Mutations in a minibinder against an Aeromicrobium PNKP phosphatase domain protein

The target was a polynucleotide kinase PNKP phosphatase domain-containing protein from Aeromicrobium.

Target sequence: MSESRPAVLFDLDGTLCDTRSIEHLVTGDEPDYRAFHAASARCPADPVVAEAARAAHREGRAVVIVSSREFIWRDLTMDWLVSHEIPYDGLYLRYSSDFRPAAVVKAELLGHVREDGFRPVAAWENHDAILDLWRESGIAEVHDARVESAQSP

Starting binder sequence: SAEEQYEAAKKEVLKFLRKQHPDLKFSDKAFEQYALPVLEPLREKIDESGGKFTRASLIEFKRDHFI

A model of the two together, with the target as the first chain:
Amino acid sequence: MSESRPAVLFDLDGTLCDTRSIEHLVTGDEPDYRAFHAASARCPADPVVAEAARAAHREGRAVVIVSSREFIWRDLTMDWLVSHEIPYDGLYLRYSSDFRPAAVVKAELLGHVREDGFRPVAAWENHDAILDLWRESGIAEVHDARVESAQSP
Amino acid sequence: SAEEQYEAAKKEVLKFLRKQHPDLKFSDKAFEQYALPVLEPLREKIDESGGKFTRASLIEFKRDHFI
Repeated sequence: MSESRPAVLFDLDGTLCDTRSIEHLVTGDEPDYRAFHAASARCPADPVVAEAARAAHREGRAVVIVSSREFIWRDLTMDWLVSHEIPYDGLYLRYSSDFRPAAVVKAELLGHVREDGFRPVAAWENHDAILDLWRESGIAEVHDARVESAQSP
Repeated sequence: SAEEQYEAAKKEVLKFLRKQHPDLKFSDKAFEQYALPVLEPLREKIDESGGKFTRASLIEFKRDHFI
């Protein structure tokens, strides 16, 4: 049996990527998620979460990005990760125009992560439904970025 | 009523989805069917609210569904 590689999962928006300055684009009467994702290119990395990714990398764990961003934002996302010096070994995104709930999409992406030889041992996320999903999926160490990041009040 | 709340929210959600996905060239009927993965949870959320589904609830629903 081949050994799987221990991995840490990282969500992007509101977790690794500090999107607080652009939240107004999706909290008003006419939300614009295309403008939101385009603007995320200019958002800073959360220093606590970014350091968690860099530490995982230094310790020999795979850094695996799992996000509900649609695949049309892949190049923007890769550029952002490189510019903020976030090491990553995998990037898993929602298929474009996939209208399924985020929890359904991320459950499927976790399956792909495992099929690719990663063994998630920790995860960083900021949404209750996904935090619950990770806890129920056998990931031992689940971090709530609303509590454990520089974005925490 | 819950049905009136659903029909109003559905119209807004479909308009939102069309604006965000201009490349999808479905008829109105086909688009609505394609959007069932959004519309079914929306109906459930409204029904669970017991008539308390507000504008803020809809904004939160859209955010939570796609995050």

All structures and binding effects described here were predicted by computation, and none was measured.

The first design combined the binder mutations F16L and P41A. F16, in helix 1, lay against target P31 and Y33, while P41, in helix 2, only grazed target P101. Judged against the starting design, the pair conferred greatly diminished predicted binding and was dropped. No reliable bound structure emerged. Leucine may have covered the two target rings less well than phenylalanine, but the mutations were not tested separately.

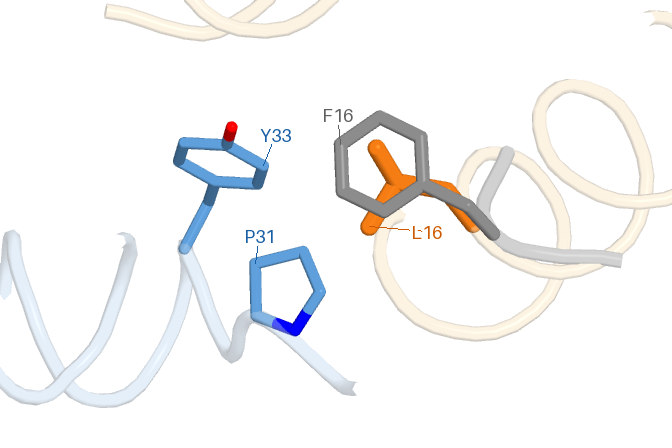
F16L near target P31 and Y33, with the old side chain gray, the new one orange and target residues blue. These views use one predicted model apiece and draw its polar contacts as dashes; the discussion ignores those that don't recur across predictions.

A35P replaced a helix 2 alanine that touched target F99. For predicted binding, the mutation was highly detrimental, and it was not kept. The binder could not be placed with confidence. Proline lacks a backbone amide hydrogen and may have distorted the helix where it met F99.

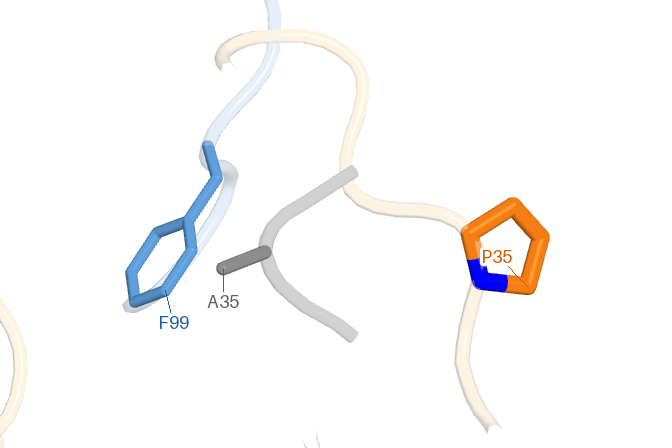
A35P laid onto the earlier design's pose, beside target F99.

P37E changed a helix 2 proline that rested on target F99 and R100. After this mutation, the binder was predicted to bind far more loosely, so P37 stayed. Its position on the target became uncertain. Although glutamate could in principle pair with R100, the compact, nonpolar proline ring probably suited this surface better.

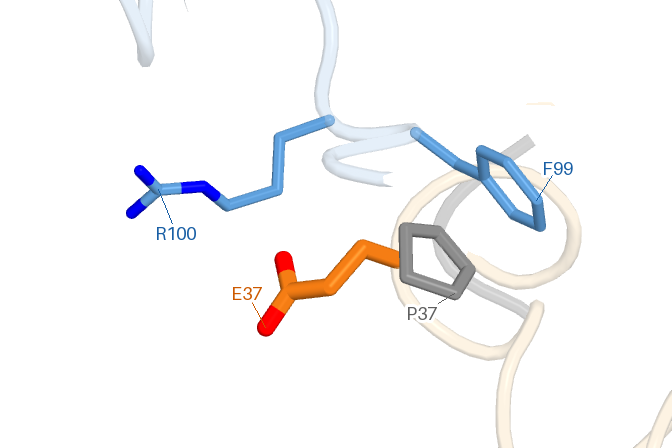
P37E with target F99 and R100.

The next design paired F16Y with Y34A. Binder F16 contacted target P31 and Y33, and binder Y34, in helix 2, lay against target F99 and hydrogen bonded to the backbone of target S97. The modelled interface was much less stable, and both mutations were discarded. No dependable complex was obtained. Alanine could supply neither the ring nor the hydroxyl of Y34, though the added hydroxyl at position 16 may also have interfered.

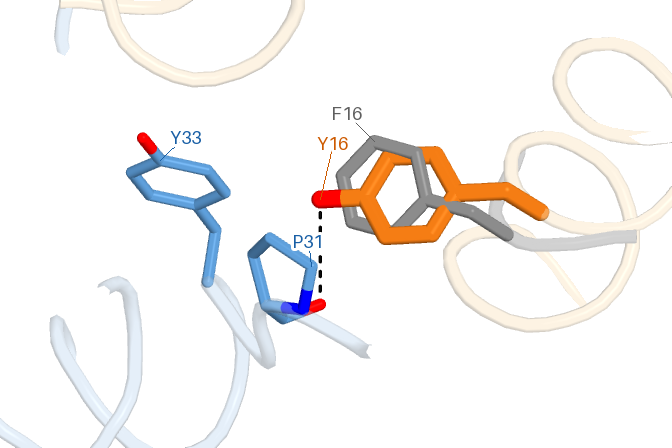
F16Y with target P31 and Y33.

Q5R altered a helix 1 residue with no persistent target contact. With this mutation, predicted binding held steady, and the starting design remained the running best. Arginine made no lasting contact either, consistent with a position outside the interface.

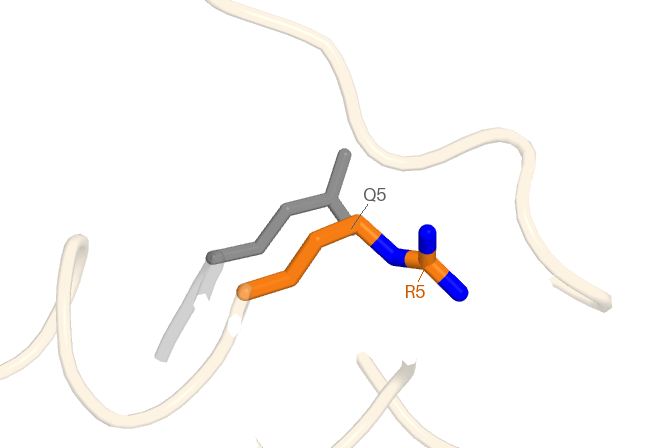
Q5R, with no target residue near enough to be drawn.

V38M and K62S were then made together. V38, in helix 2, touched target F99, and K62, in helix 3, touched target P31. Relative to the running best, they conferred sharply reduced predicted binding and were set aside. The bound arrangement was unresolved. The longer methionine may have crowded F99, but its effect could not be separated from that of serine, a poor helix former.

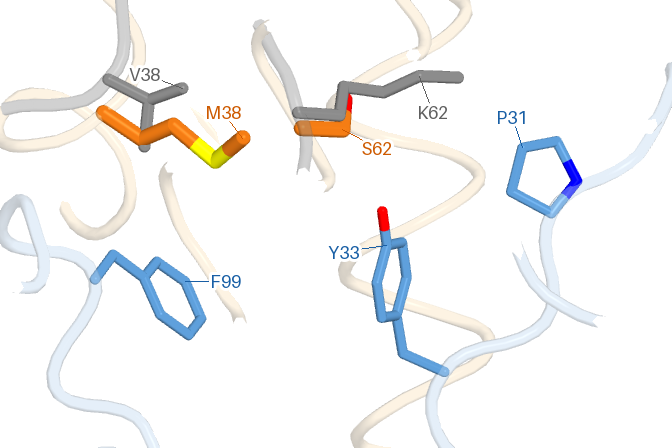
K62S and V38M with target P31, Y33 and F99.

Another design combined Y34L with R63N. Binder Y34 engaged target S97 and F99, while R63, in helix 3, hydrogen bonded through its backbone to target Y33. As far as computed binding went, the combination was strongly detrimental and was not retained. It gave no trustworthy structure. Both designs lacking Y34 had thus fared badly, suggesting that its ring and hydroxyl mattered, although each carried a second mutation.

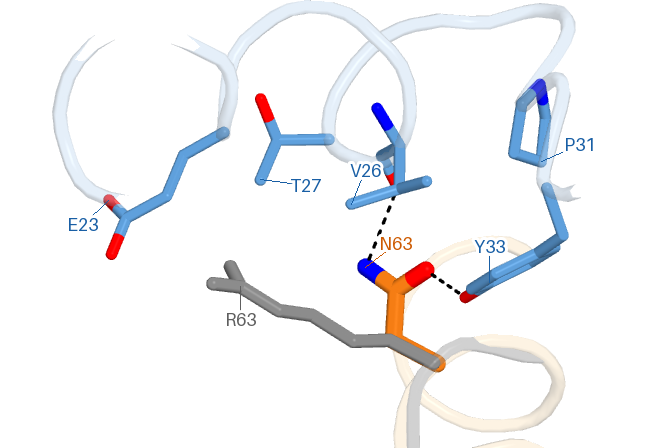
R63N with target E23, V26, T27, P31 and Y33.

R55K changed a helix 3 arginine that lay against target D29, formed a salt bridge with it and hydrogen bonded to its backbone. After the mutation, the binder was expected to bind about as before, and the running best was unchanged. Lysine lost the hydrogen bond but kept the packing and salt bridge, so either long, positive side chain appeared adequate.

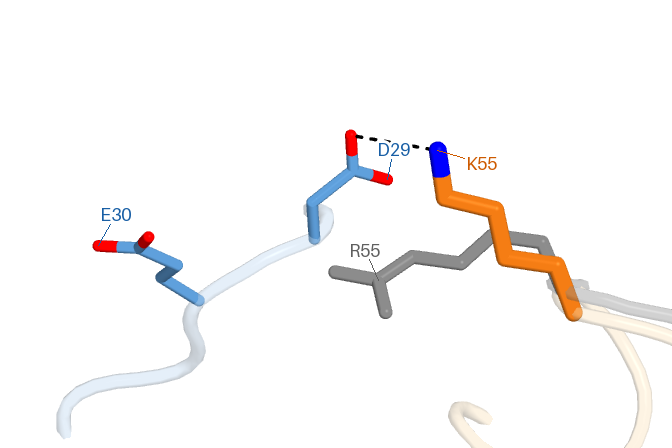
R55K with target D29 and E30.

H21L was next tested with R63W. H21, in the loop after helix 1, hydrogen bonded to target S97 and touched both S97 and F99, while the backbone of binder R63 bonded to target Y33. The interface was predicted to be far less stable, and neither mutation was kept. No clear binding mode remained. Leucine could not reproduce the histidine's side-chain hydrogen bond, and tryptophan may have been too bulky, so either could have been responsible.

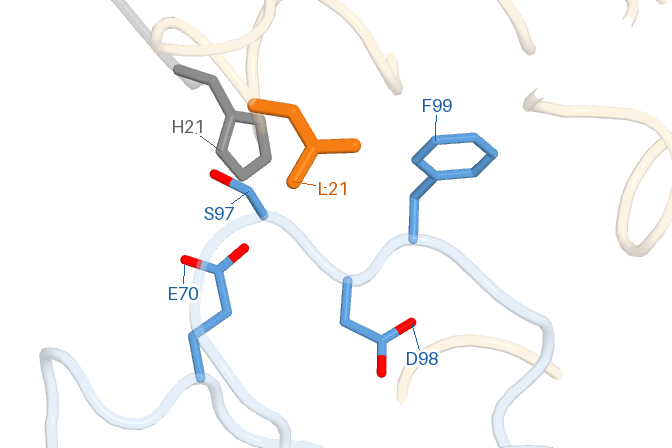
H21L with target E70, S97, D98 and F99.

I67M changed the binder's last residue, which touched target H127 and hydrogen bonded through its backbone to target S68. With I67M, predicted binding improved, and this design became the running best. Methionine preserved both interactions and also reached target Y33 and F36. Its longer, unbranched side chain probably fitted against these aromatic rings more readily than isoleucine could.

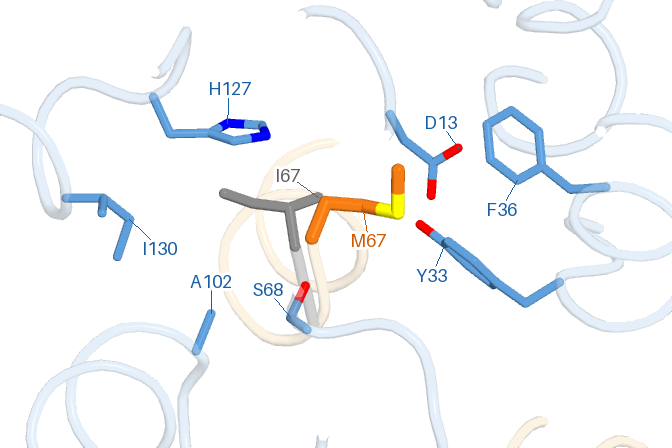
I67M with target D13, Y33, F36, S68, A102, H127 and I130.

On that background, R63Y replaced the arginine whose only steady contact was its backbone hydrogen bond to target Y33. Judged against the running best, it conferred improved predicted binding and was carried forward. Tyrosine kept that bond, added one to target E23, and settled against target E23, V26 and H127. A ring tipped with a hydroxyl seemed well matched to this partly nonpolar, partly polar patch.

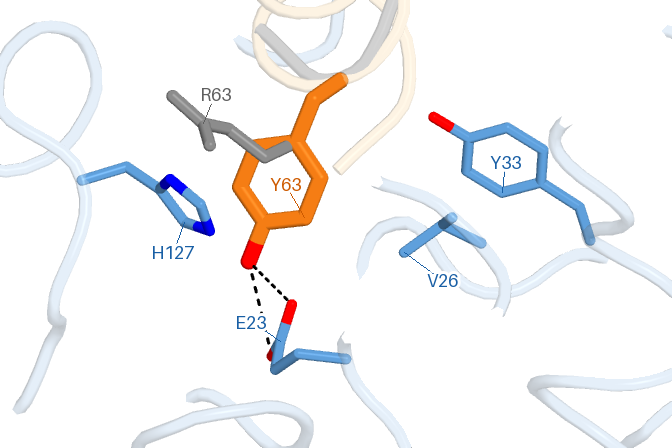
R63Y with target E23, V26, Y33 and H127.

I59V shortened a helix 3 side chain that lay on target T27 and G28. In terms of predicted binding, it was neutral and was not adopted. Valine touched the same residues, suggesting that the extra carbon of isoleucine contributed little.

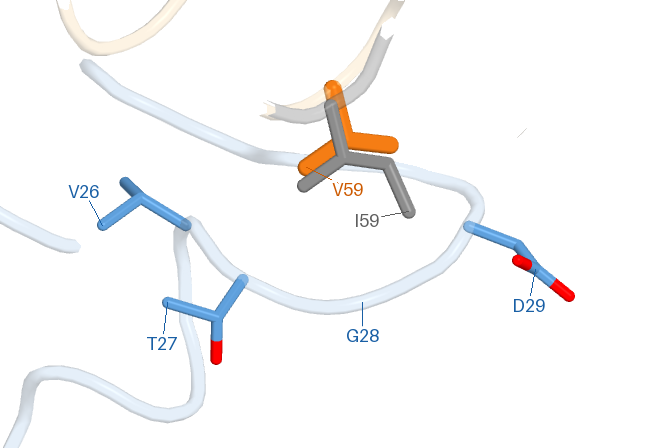
I59V with target V26, T27, G28 and D29.

The following design combined I59V, at the same contact with target T27 and G28, with E60R, at a helix 3 position lacking any steady target contact. After both mutations, the binder was predicted to bind more tightly and became the running best. V59 touched target T27, binder K62 regained contact with target P31, and R60 found no lasting partner. Because I59V alone had been neutral, the gain pointed to E60R, at least alongside valine. The contacts did not clearly explain it, although the charge reversal may have suited the target's acidic loop around D29.

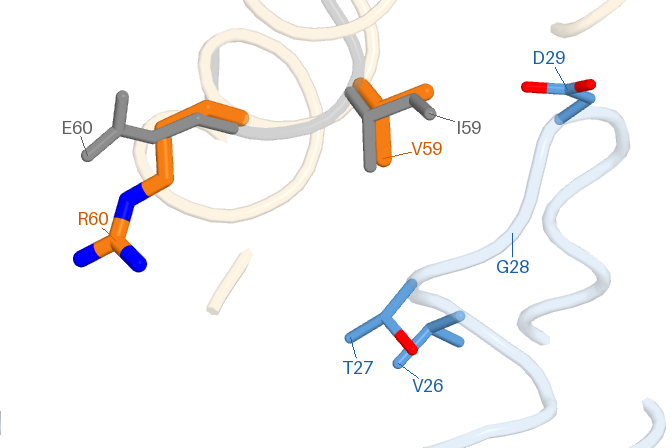
I59V and E60R with target V26, T27, G28 and D29.

H65E replaced a helix 3 histidine that lay along target R100 and P101, hydrogen bonded to the backbone of target F99 and shared a backbone-to-backbone bond with target A102. The computed interface was much less stable, so H65 was retained. The variant could not be reliably positioned. Glutamate probably could not replace the flat ring or donate a hydrogen bond to the target backbone.

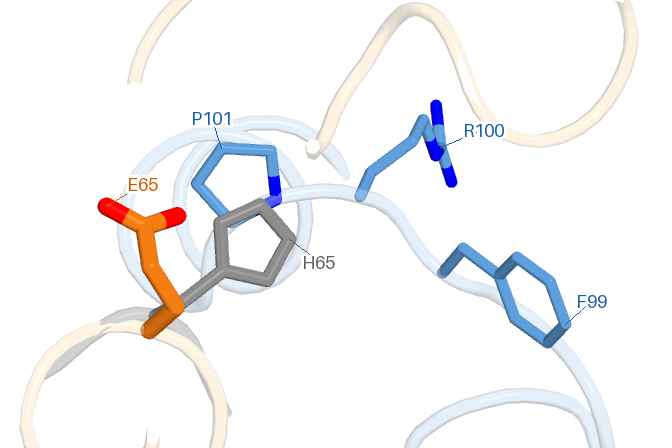
H65E with target F99, R100 and P101.

R55K was then combined with K62L. In the running best, R55 simply rested against target D29, and K62 against target P31. With the pair, predicted binding improved, and both were carried forward. K55 touched D29 and hydrogen bonded to its backbone, L62 only brushed target Y33, and binder A35 lost contact with target F99. The new bond or leucine's preference for helices may have helped. R55K had been neutral alone, but on a different background, so neither mutation could take sole credit.

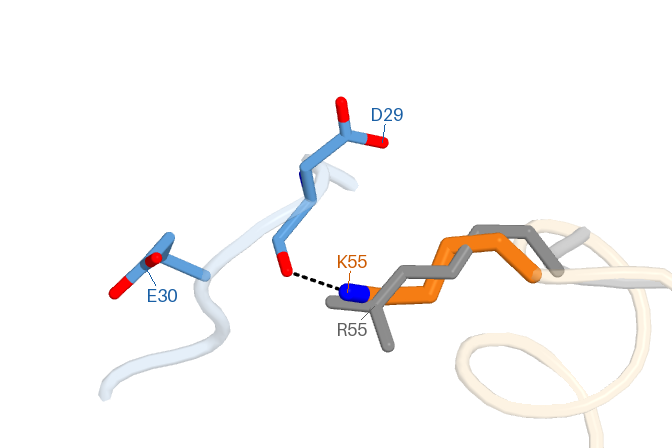
R55K beside target D29 and E30.

L17I changed a helix 1 leucine that contacted target F99. Compared with the running best, it conferred diminished predicted binding and was rejected. Isoleucine still touched F99, but binder L24 lost contact with target S97, and binder F31 with target F99. Branching closer to the backbone may have displaced these neighbouring side chains.

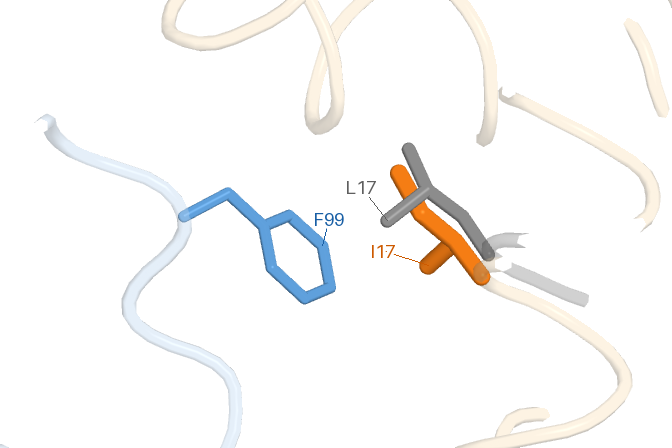
L17I with target F99.

The best design overall carried R55K, V59 in place of I59, E60R, K62L, R63Y and I67M. It was predicted to bind far better than the starting design, and its interface was modelled with confidence.

Final binder sequence: SAEEQYEAAKKEVLKFLRKQHPDLKFSDKAFEQYALPVLEPLREKIDESGGKFTKASLVRFLYDHFM

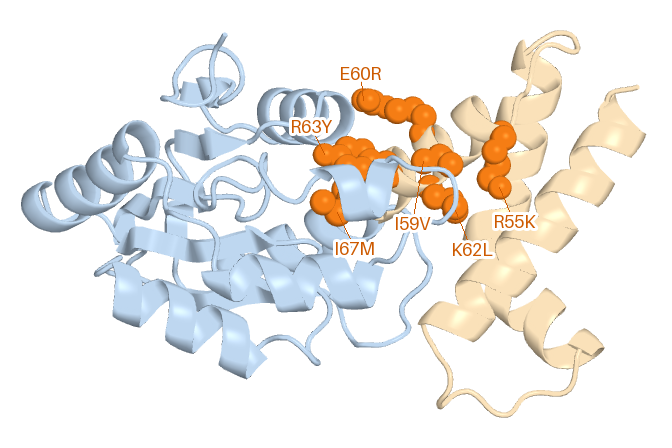
The final complex, with the target pale blue, the binder pale orange and side chains that differ from the start shown as orange spheres.

Overall, the predictions favored a close-fitting, largely nonpolar pocket around target F99, formed by binder L17, H21, F31, Y34, P37, V38 and F66. Polar rings at binder positions 21, 34 and 65 added hydrogen bonds to the same target loop. On the target's P31 to R34 stretch, binder F16 supplied an aromatic face and Q20 an amide that bonded to the backbone. Of these binder residues, Q20, F31 and F66 were never mutated, and F16, H21, Y34 and V38 were changed only in pairs, so their individual importance remained an inference.

The predicted gains came from helix 3 and the binder's C-terminus. The models favored tyrosine at 63 for target E23, V26 and H127, and a flexible, nonpolar methionine at 67 for target Y33 and F36. They accepted arginine or lysine at 55 and isoleucine or valine at 59, and favored R60 and L62 in the combinations tested. They disfavored proline at 35, glutamate at 37 or 65, and isoleucine at 17, all of which altered residues bordering target F99.